The target was a Dickkopf N-terminal cysteine-rich domain-containing protein from Polyangiaceae, or possibly one domain of it. Its binding site combined a helical surface, bearing aromatic and charged side chains, with strands and loops near the C-terminus.

Target sequence: MKQLVWSLPLAFLLACGAGTGSSGSDNGEGGSGGEGGNDPGPSSSSTSSSSTSSSSSSTSSGPSGLTEMDRLQVFCEKTMLAGCPAWFSSTAQCVDIMSKTQTDLCQDKWVAETDCLGKTQAGDWTCNGAGEPEVVGTICRDEYGFGSYCRITVATPACYGAACMYDSDCSGESKCNEATEHCVESSAQCGGLPCKYNADCPSAFKCNDALGQCVLP

Starting minibinder, 70 residues: MKIFKATKDGKNFVAEVNPEEGTIIVSIDDLDGKIVFPLPPSLADDDEKIKDFIDIAIKFFGFDVEFEKV

Predicted complex (target, then binder):
């Protein structure tokens, strides 16, 4: 699905959503080396031998333990197998942009998407009429479709804006959605947005209690 | 306007596709309210891709059904 449908080109959307991301760095603490750097060996030298053990650490390793960087790498390497002209120009660009689009709202879909996509191969991909990657047949179609739909349609800046606790934390005519704790613009079309109360939804929508999601009356 | 329908477990699903407004609105028996999807403009003239999109989008809301154009 193409994000352009509702607003700006893919790249532009991503920039809009987080423009400032930030490279990393917050290391505010500076104590960065604190974890592993060798050079910064803690006490300097002792550089913590760190030991070692660690290595494993992170351990996040097991199949069920993919890190977020692993998932970004999977998504980007696999969706780029088709070589589509309206997609990212390099894996590094893809990783950089996609890392700024992740939200807690779409996390479960993202995990399922990247778990499935990790099993795809070049022959499983093609380019759609907009020049974007599309899976062939049914492999991972639901998982890719759900992740894309969540990112492009549900977790948009209009539906999943600034973090909030109260309506007064939101600018303009936006209000705080208490289910997501993010601001929602009153004129947005937020299908699938979680909700607890009608006031959590854009003005034209109401909360369906059985779905826990915004629907049109 | 294009209309797609599905039935599952005795419930009727009706998807109204409005290319001019760029929307797909799904009504389901006994569901309070209607589910709205945006219609990607690139699909507007391809009924099979519209069907495939609706099938996937409705699964996002938890409904595993298969629509057919009316």
């Amino acid at each position: 699905m193409k994000q352009l449908v509702w607003s700006l080109p893919l790249a532009f959307l991503l920039a809009c959503g987080a423009g400032t991301g930030s490279s990393g760095s917050d290391n505010g603490e500076g104590g960065s080396g604190g974890e592993g750097g060798n050079d910064p060996g803690p006490s300097s030298s002792s550089t913590s031998s760190s030991s070692t053990s660690s290595s494993s650490s992170s351990t996040s390793s097991g199949p069920s333990g993919l890190t977020e960087m692993d998932r970004l790498q999977v998504f980007c390497e696999k969706t780029m197998l088709a070589g589509c002209p309206a997609w990212f120009s390099s894996t590094a660009q893809c990783v950089d942009i996609m890392s700024k689009t992740q939200t807690d709202l779409c996390q479960d879909k993202w995990v399922a998407e990247t778990d499935c996509l990790g099993k795809t191969q070049a022959g499983d991909w093609t380019c759609n009429g907009a020049g974007e990657p599309e899976v062939v047949g049914t492999i991972c179609r639901d998982e890719y479709g759900f992740g894309s739909y969540c990112r492009i349609t549900v977790a948009t800046p209009a539906c999943y804006g600034a973090a909030c606790m109260y309506d007064s934390d939101c600018s303009g005519e936006s209000k705080c959605n208490e289910a997501t704790e993010h601001c929602v613009e009153s004129s947005a079309q937020c299908g699938g947005l979680p909700c607890k109360y009608n006031a959590d939804c854009p003005s034209a929508f109401k909360c369906n209690d059985a779905l826990g999601q915004c629907v049109l009356p | 306007m294009k209309i797609f329908k599905a039935t599952k477990d005795g419930k009727n699903f009706v998807a109204e596709v409005n290319p001019e407004e760029g929307t797909i609105i799904v009504s389901i028996d006994d569901l309070d309210g209607k589910i709205v999807f945006p219609l990607p403009p690139s699909l507007a003239d391809d009924d099979e891709k519209i069907k495939d999109f609706i099938d996937i989008a409705i699964k996002f809301f938890g409904f595993d059904v298969e629509f057919e154009k009316v």

All structures and binding effects described here were computed, not measured. Each design was compared with the parent sequence, meaning the best one up to that point.

At the start, binder helix 1 laid I56 and F60 against the target's helical surface, around F146 and Y149. Binder strand 4 met target L216 through K34 and V36, while the preceding loop placed binder L31 and D32 by target K206, N208 and L211.

With F53H+K59E, the binder was predicted to bind far less tightly. In helix 1, F53 had only grazed target Y149, while K59 had formed a salt bridge with target D142 and rested against F146. Glutamate would put a negative charge beside D142, a plausible penalty. However, the variant could not be placed reliably on the target, and neither mutation was tested alone.

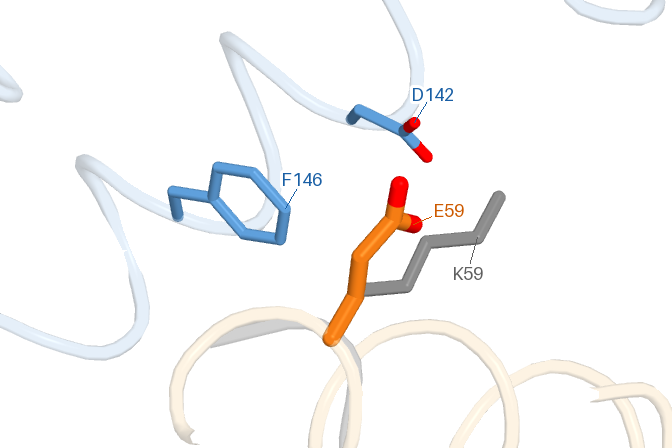
K59E overlaid on the parent's pose, with the old side chain in gray, the new one in orange and target D142 and F146 in blue. These views use one predicted model apiece and draw its polar contacts as dashes; only those that persist from model to model count as bonds in the text.

The F37M variant showed better predicted binding and became the parent sequence. In strand 4, phenylalanine had packed against target Y149, whereas methionine hardly reached it. The binder shifted, and its F60 lost contact with target F146. A flexible side chain may have let the binder settle more comfortably, but the contacts themselves did not explain the gain.

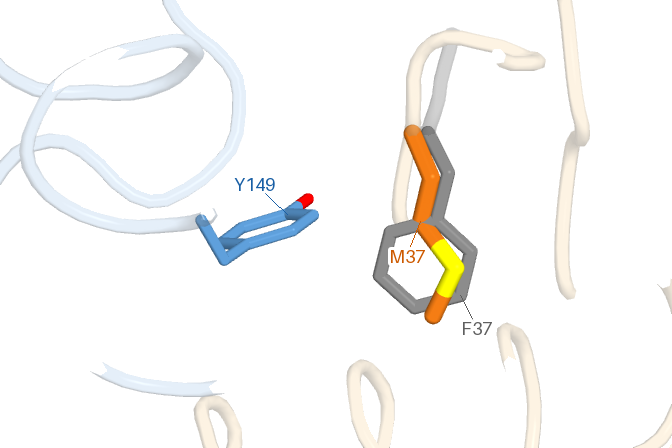
Binder F37M beside target Y149.

Under D45N+F61T, computed affinity went up, and both mutations were carried forward. Binder loop position 45 had no lasting target contact with either side chain. In helix 1, F61 had lain against target Y149, G191, G192 and Q213; the smaller threonine met L211 instead. The binder moved, and its F60 regained target F146. Less bulk at 61 may have seated the helix better, although a contribution from D45N could not be excluded.

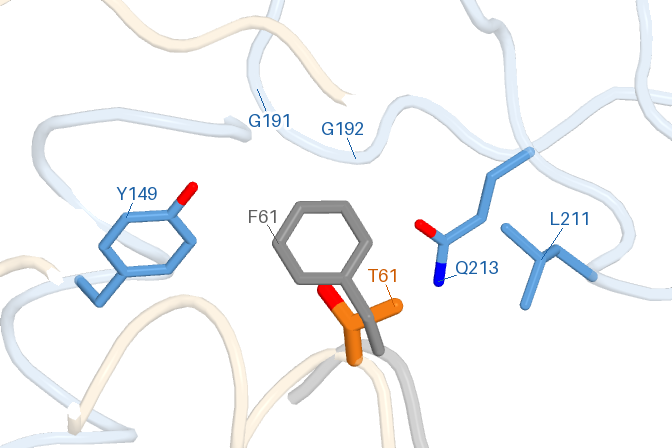
Binder F61T with target Y149, G191, G192, L211 and Q213.

With K59R+F60R, modelled binding was far weaker, and no dependable bound arrangement emerged. In the parent's helix, K59 had leaned on target F146, while F60 had nestled among K109, F146, Y149, C150 and V154. Arginine kept the charge at 59 but brought a new one into the largely nonpolar surroundings of 60. That made F60R the likelier cause on chemical grounds.

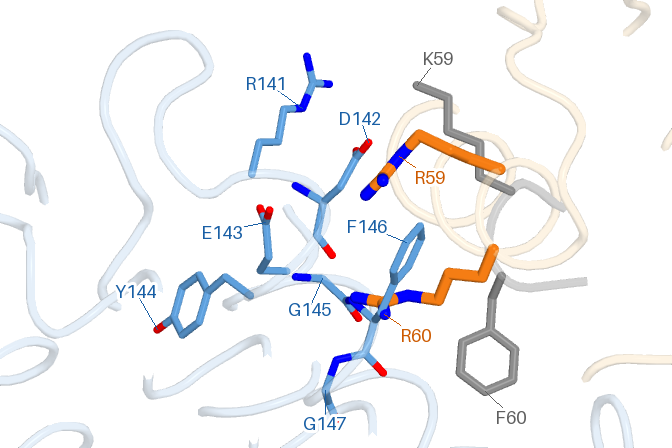
K59R+F60R overlaid on the parent's pose, with target residues R141 through G147.

The L31P+L43F variant showed poorer predicted binding. In the binder loop, proline kept leucine's contact with target L211 and added A210, while loop position 43 stayed out of the interface. As the binder shifted, its K34 packed against target L216 and its V36 gained a backbone hydrogen bond to target G191. However, binder D32 lost its salt bridge to target K206. Proline restricts the backbone, and a reshaped loop may have cost more than the new contacts repaid.

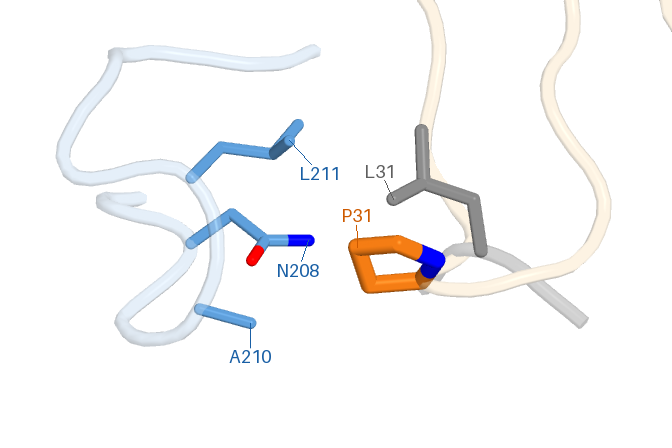
Binder L31P near target N208, A210 and L211.

Under P38K, predicted affinity held about steady, and the parent sequence was retained. This strand 4 proline had rested on target T153. In a shifted pose, lysine only brushed T153 and Q189, suggesting that the proline's packing was not essential.

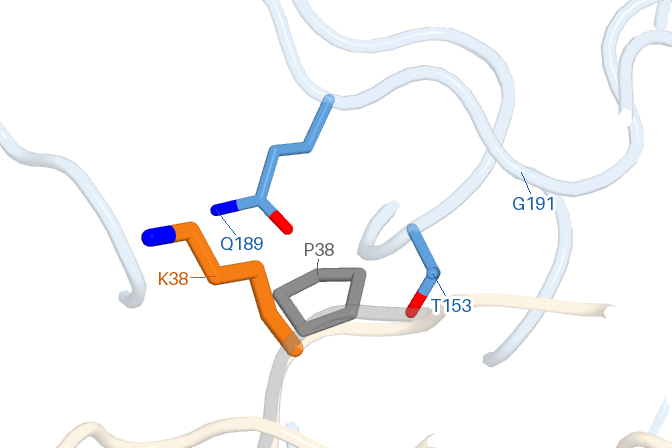
Binder P38K with target T153, Q189 and G191.

With D32T+I56Y, the binder was expected to bind far less tightly, and its position on the target became uncertain. Binder loop residue D32 had made a salt bridge to target K206 and a backbone hydrogen bond to N208. Helix residue I56 had covered target G145 and F146. Threonine could not supply the charge, and tyrosine may have been too large where the target's glycine allowed a close approach. Either could have accounted for the loss.

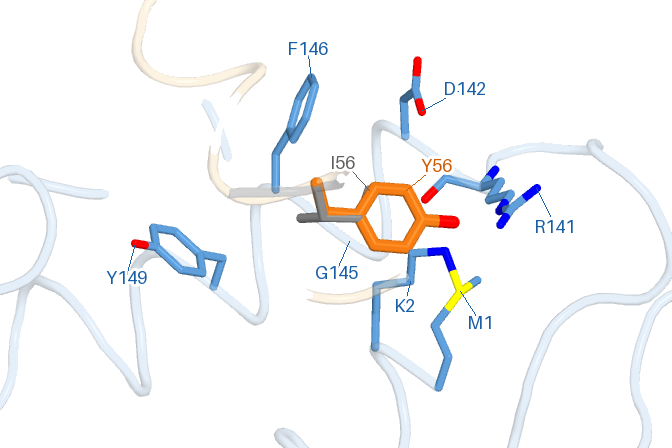
I56Y overlaid on the parent's pose, with target residues including R141, D142, G145, F146 and Y149.

The D32P+K34A variant showed much poorer computed binding, with no trustworthy model of the complex. Proline removed the charge that had paired with target K206, and its lack of a backbone NH could have disturbed the hydrogen bond to N208. On strand 4, K34 had bonded backbone to backbone with target L216, which alanine could in principle still do. Suspicion therefore fell more on D32P, without proof.

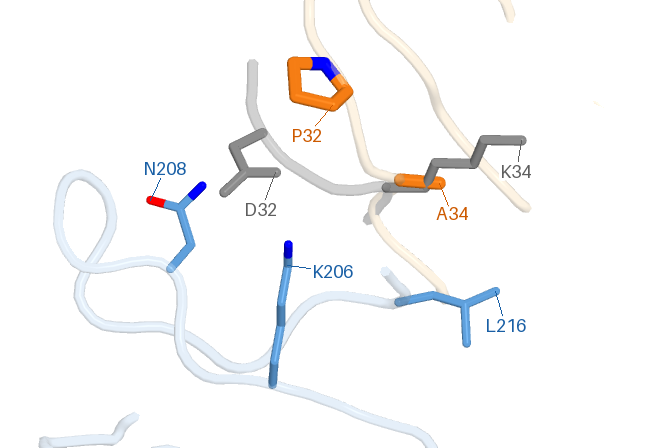
D32P+K34A overlaid on the parent's pose, with target K206, N208 and L216.

Under S27D+V36Q, predicted affinity rose, and this design became the parent sequence. Position 27, on binder strand 3, made no persistent target contact before or after. On strand 4, glutamine preserved valine's packing against target F205 and L216 and added a hydrogen bond to the backbone of G191. The pose adjusted, and binder T61 gained a backbone hydrogen bond to target Q213. Glutamine can pack with its methylene groups while bonding through its amide, which offered a reasonable explanation, though V36Q was not tested separately.

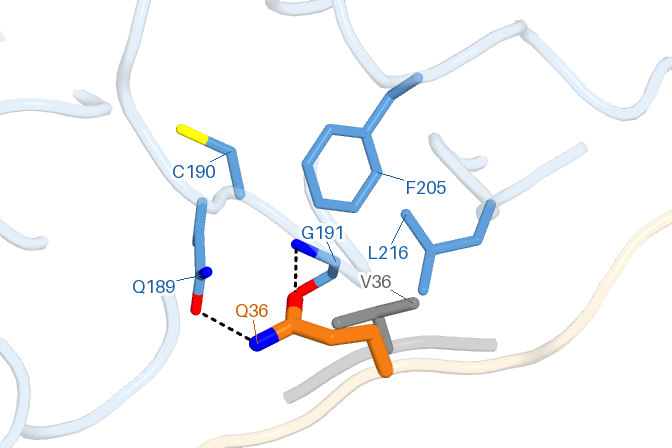
Binder V36Q with target Q189, C190, G191, F205 and L216.

With K34R+F60Q, the binder was predicted to bind less tightly. Arginine kept the strand's backbone bond to target L216 and added a hydrogen bond to the backbone of P217. Glutamine at helix position 60 still touched target F146 and Y149 but gave up K109, C150 and V154. In the shifted complex, binder K59 met target D142, but the Q36 bond to target G191, the T61 bond to target Q213 and the F63 contact with target L211 disappeared. As with arginine earlier, a polar side chain seemed a poor substitute for the ring at 60.

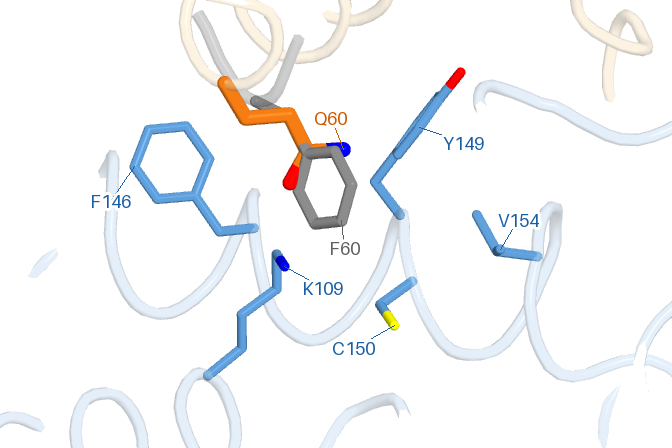
Binder F60Q with target K109, F146, Y149, C150 and V154.

The I56A variant showed far poorer modelled binding. Isoleucine had packed against target G145 and F146, whereas alanine scarcely reached F146. The binder moved, and its T61 lost the hydrogen bond to target Q213. This single mutation isolated the importance of helix position 56. Because glycine has no side chain, the binder probably had to supply the nonpolar bulk that filled this space.

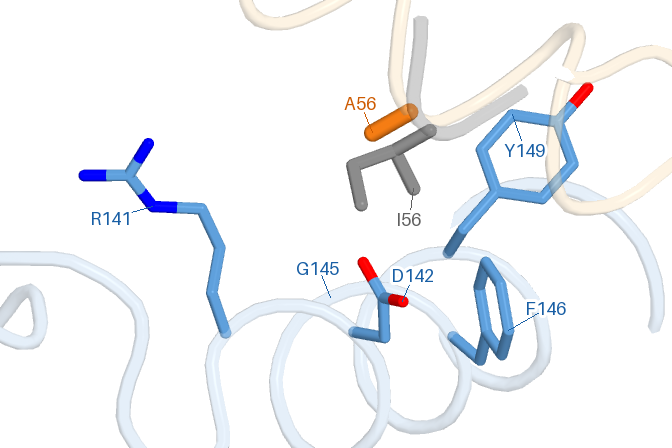
Binder I56A with target R141, D142, G145, F146 and Y149.

Under A57Q+K59T, computed affinity fell sharply, and the binder found no convincing placement. In its helix, A57 had sat against target Y149 and K59 against F146. Glutamine may have crowded a space suited to a methyl group. Threonine, shorter than lysine and less favorable in helices, may also have weakened the packing. The two effects could not be separated.

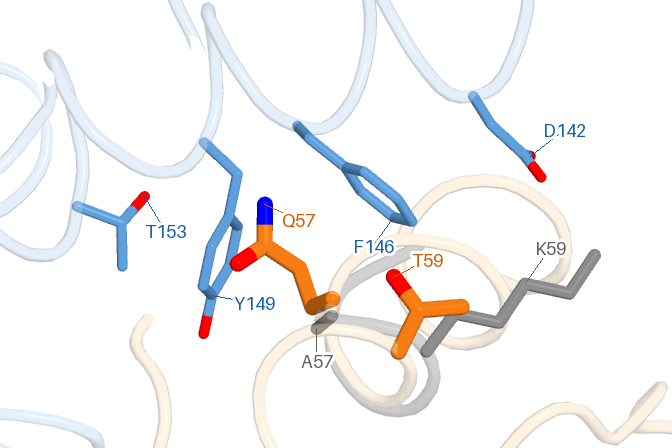
A57Q+K59T overlaid on the parent's pose, with target D142, F146, Y149 and T153.

With D32Y+G33M, predicted binding was much weaker. Tyrosine lost the aspartate's links to target K206 and N208 and merely skimmed P217. Its loop neighbor G33 had lightly touched target K206, V215, L216 and P217, and methionine now packed against N208, L211 and V215. Meanwhile the binder shifted, its L31 left target L211, and its Q36 lost the bond to target G191. Added bulk apparently could not replace the loop's original interactions.

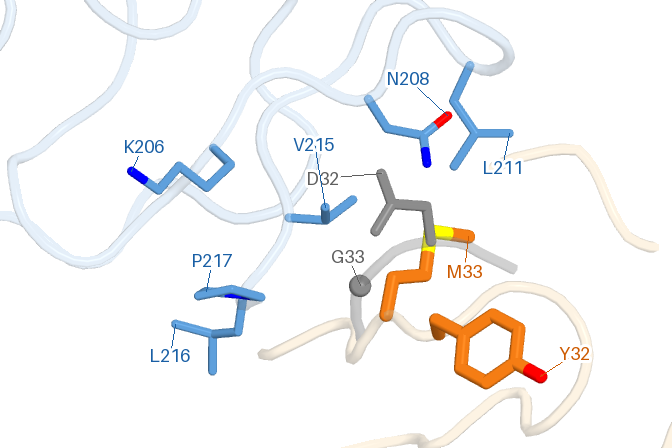
Binder D32Y+G33M with target K206, N208, L211, V215, L216 and P217.

The L31Y+L39P variant showed far poorer predicted binding. Binder L31 had made a nonpolar contact with target L211, but tyrosine only grazed N208. Loop position 39 had no stable target contact in either form. In the altered pose, binder Q36 packed against target Q189 and lost its bond to G191. Both the lost leucine packing and backbone strain from proline were possible causes.

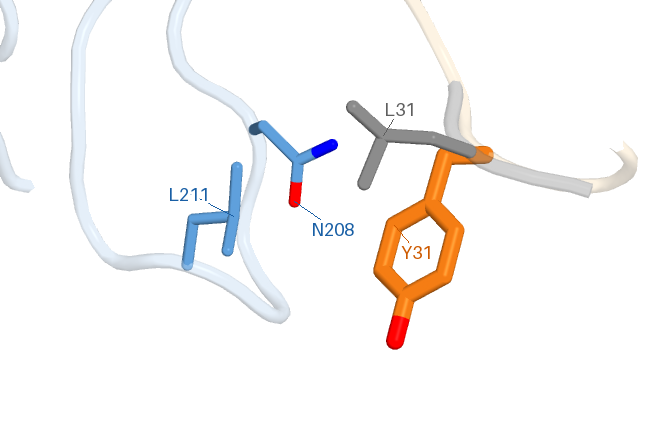
Binder L31Y near target N208 and L211.

Under L39I, modelled affinity was essentially unchanged, and the mutation was not kept. Although the pose shifted, neither side chain engaged the target consistently, as suited a conservative exchange in a loop outside the interface.

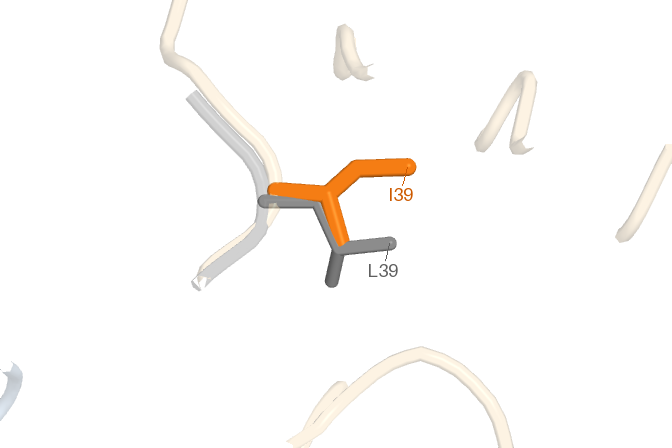
Binder L39I, with no target residue close enough to be drawn.

The best design overall was S27D+V36Q+F37M+D45N+F61T. It was predicted to bind far better than the starting sequence, with a confidently modelled interface.

Final sequence: MKIFKATKDGKNFVAEVNPEEGTIIVDIDDLDGKIQMPLPPSLANDDEKIKDFIDIAIKFTGFDVEFEKV

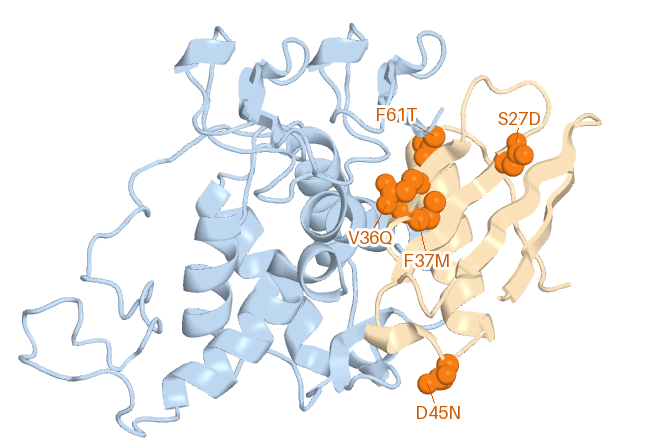
The final complex, with the target in pale blue, the binder in pale orange and side chains that differ from the start as orange spheres.

Taken together, the predictions favored a binder helix with a closely fitted nonpolar face: isoleucine at 56 over target G145 and F146, alanine at 57 against Y149, and phenylalanine at 60 reaching C150 and V154. Binder F53 and K59 flanked this patch, while K49 and D52 formed salt bridges with target E134 and R141. Methionine was preferred to phenylalanine at binder position 37, as was threonine at 61 when accompanied by D45N.

Along the target's C-terminal region, the predictions favored binder leucine at 31 against target L211, aspartate at 32 for K206, a backbone bond from 34 to L216, and glutamine at 36, introduced with S27D, for both packing and a bond to G191. They argued most directly against shrinking binder I56 to alanine. Paired mutations also suggested avoiding polar residues at 60, larger ones at 56 or 57, replacement of K59, and prolines, bulky substitutions or loss of the negative charge in the loop from 31 to 33.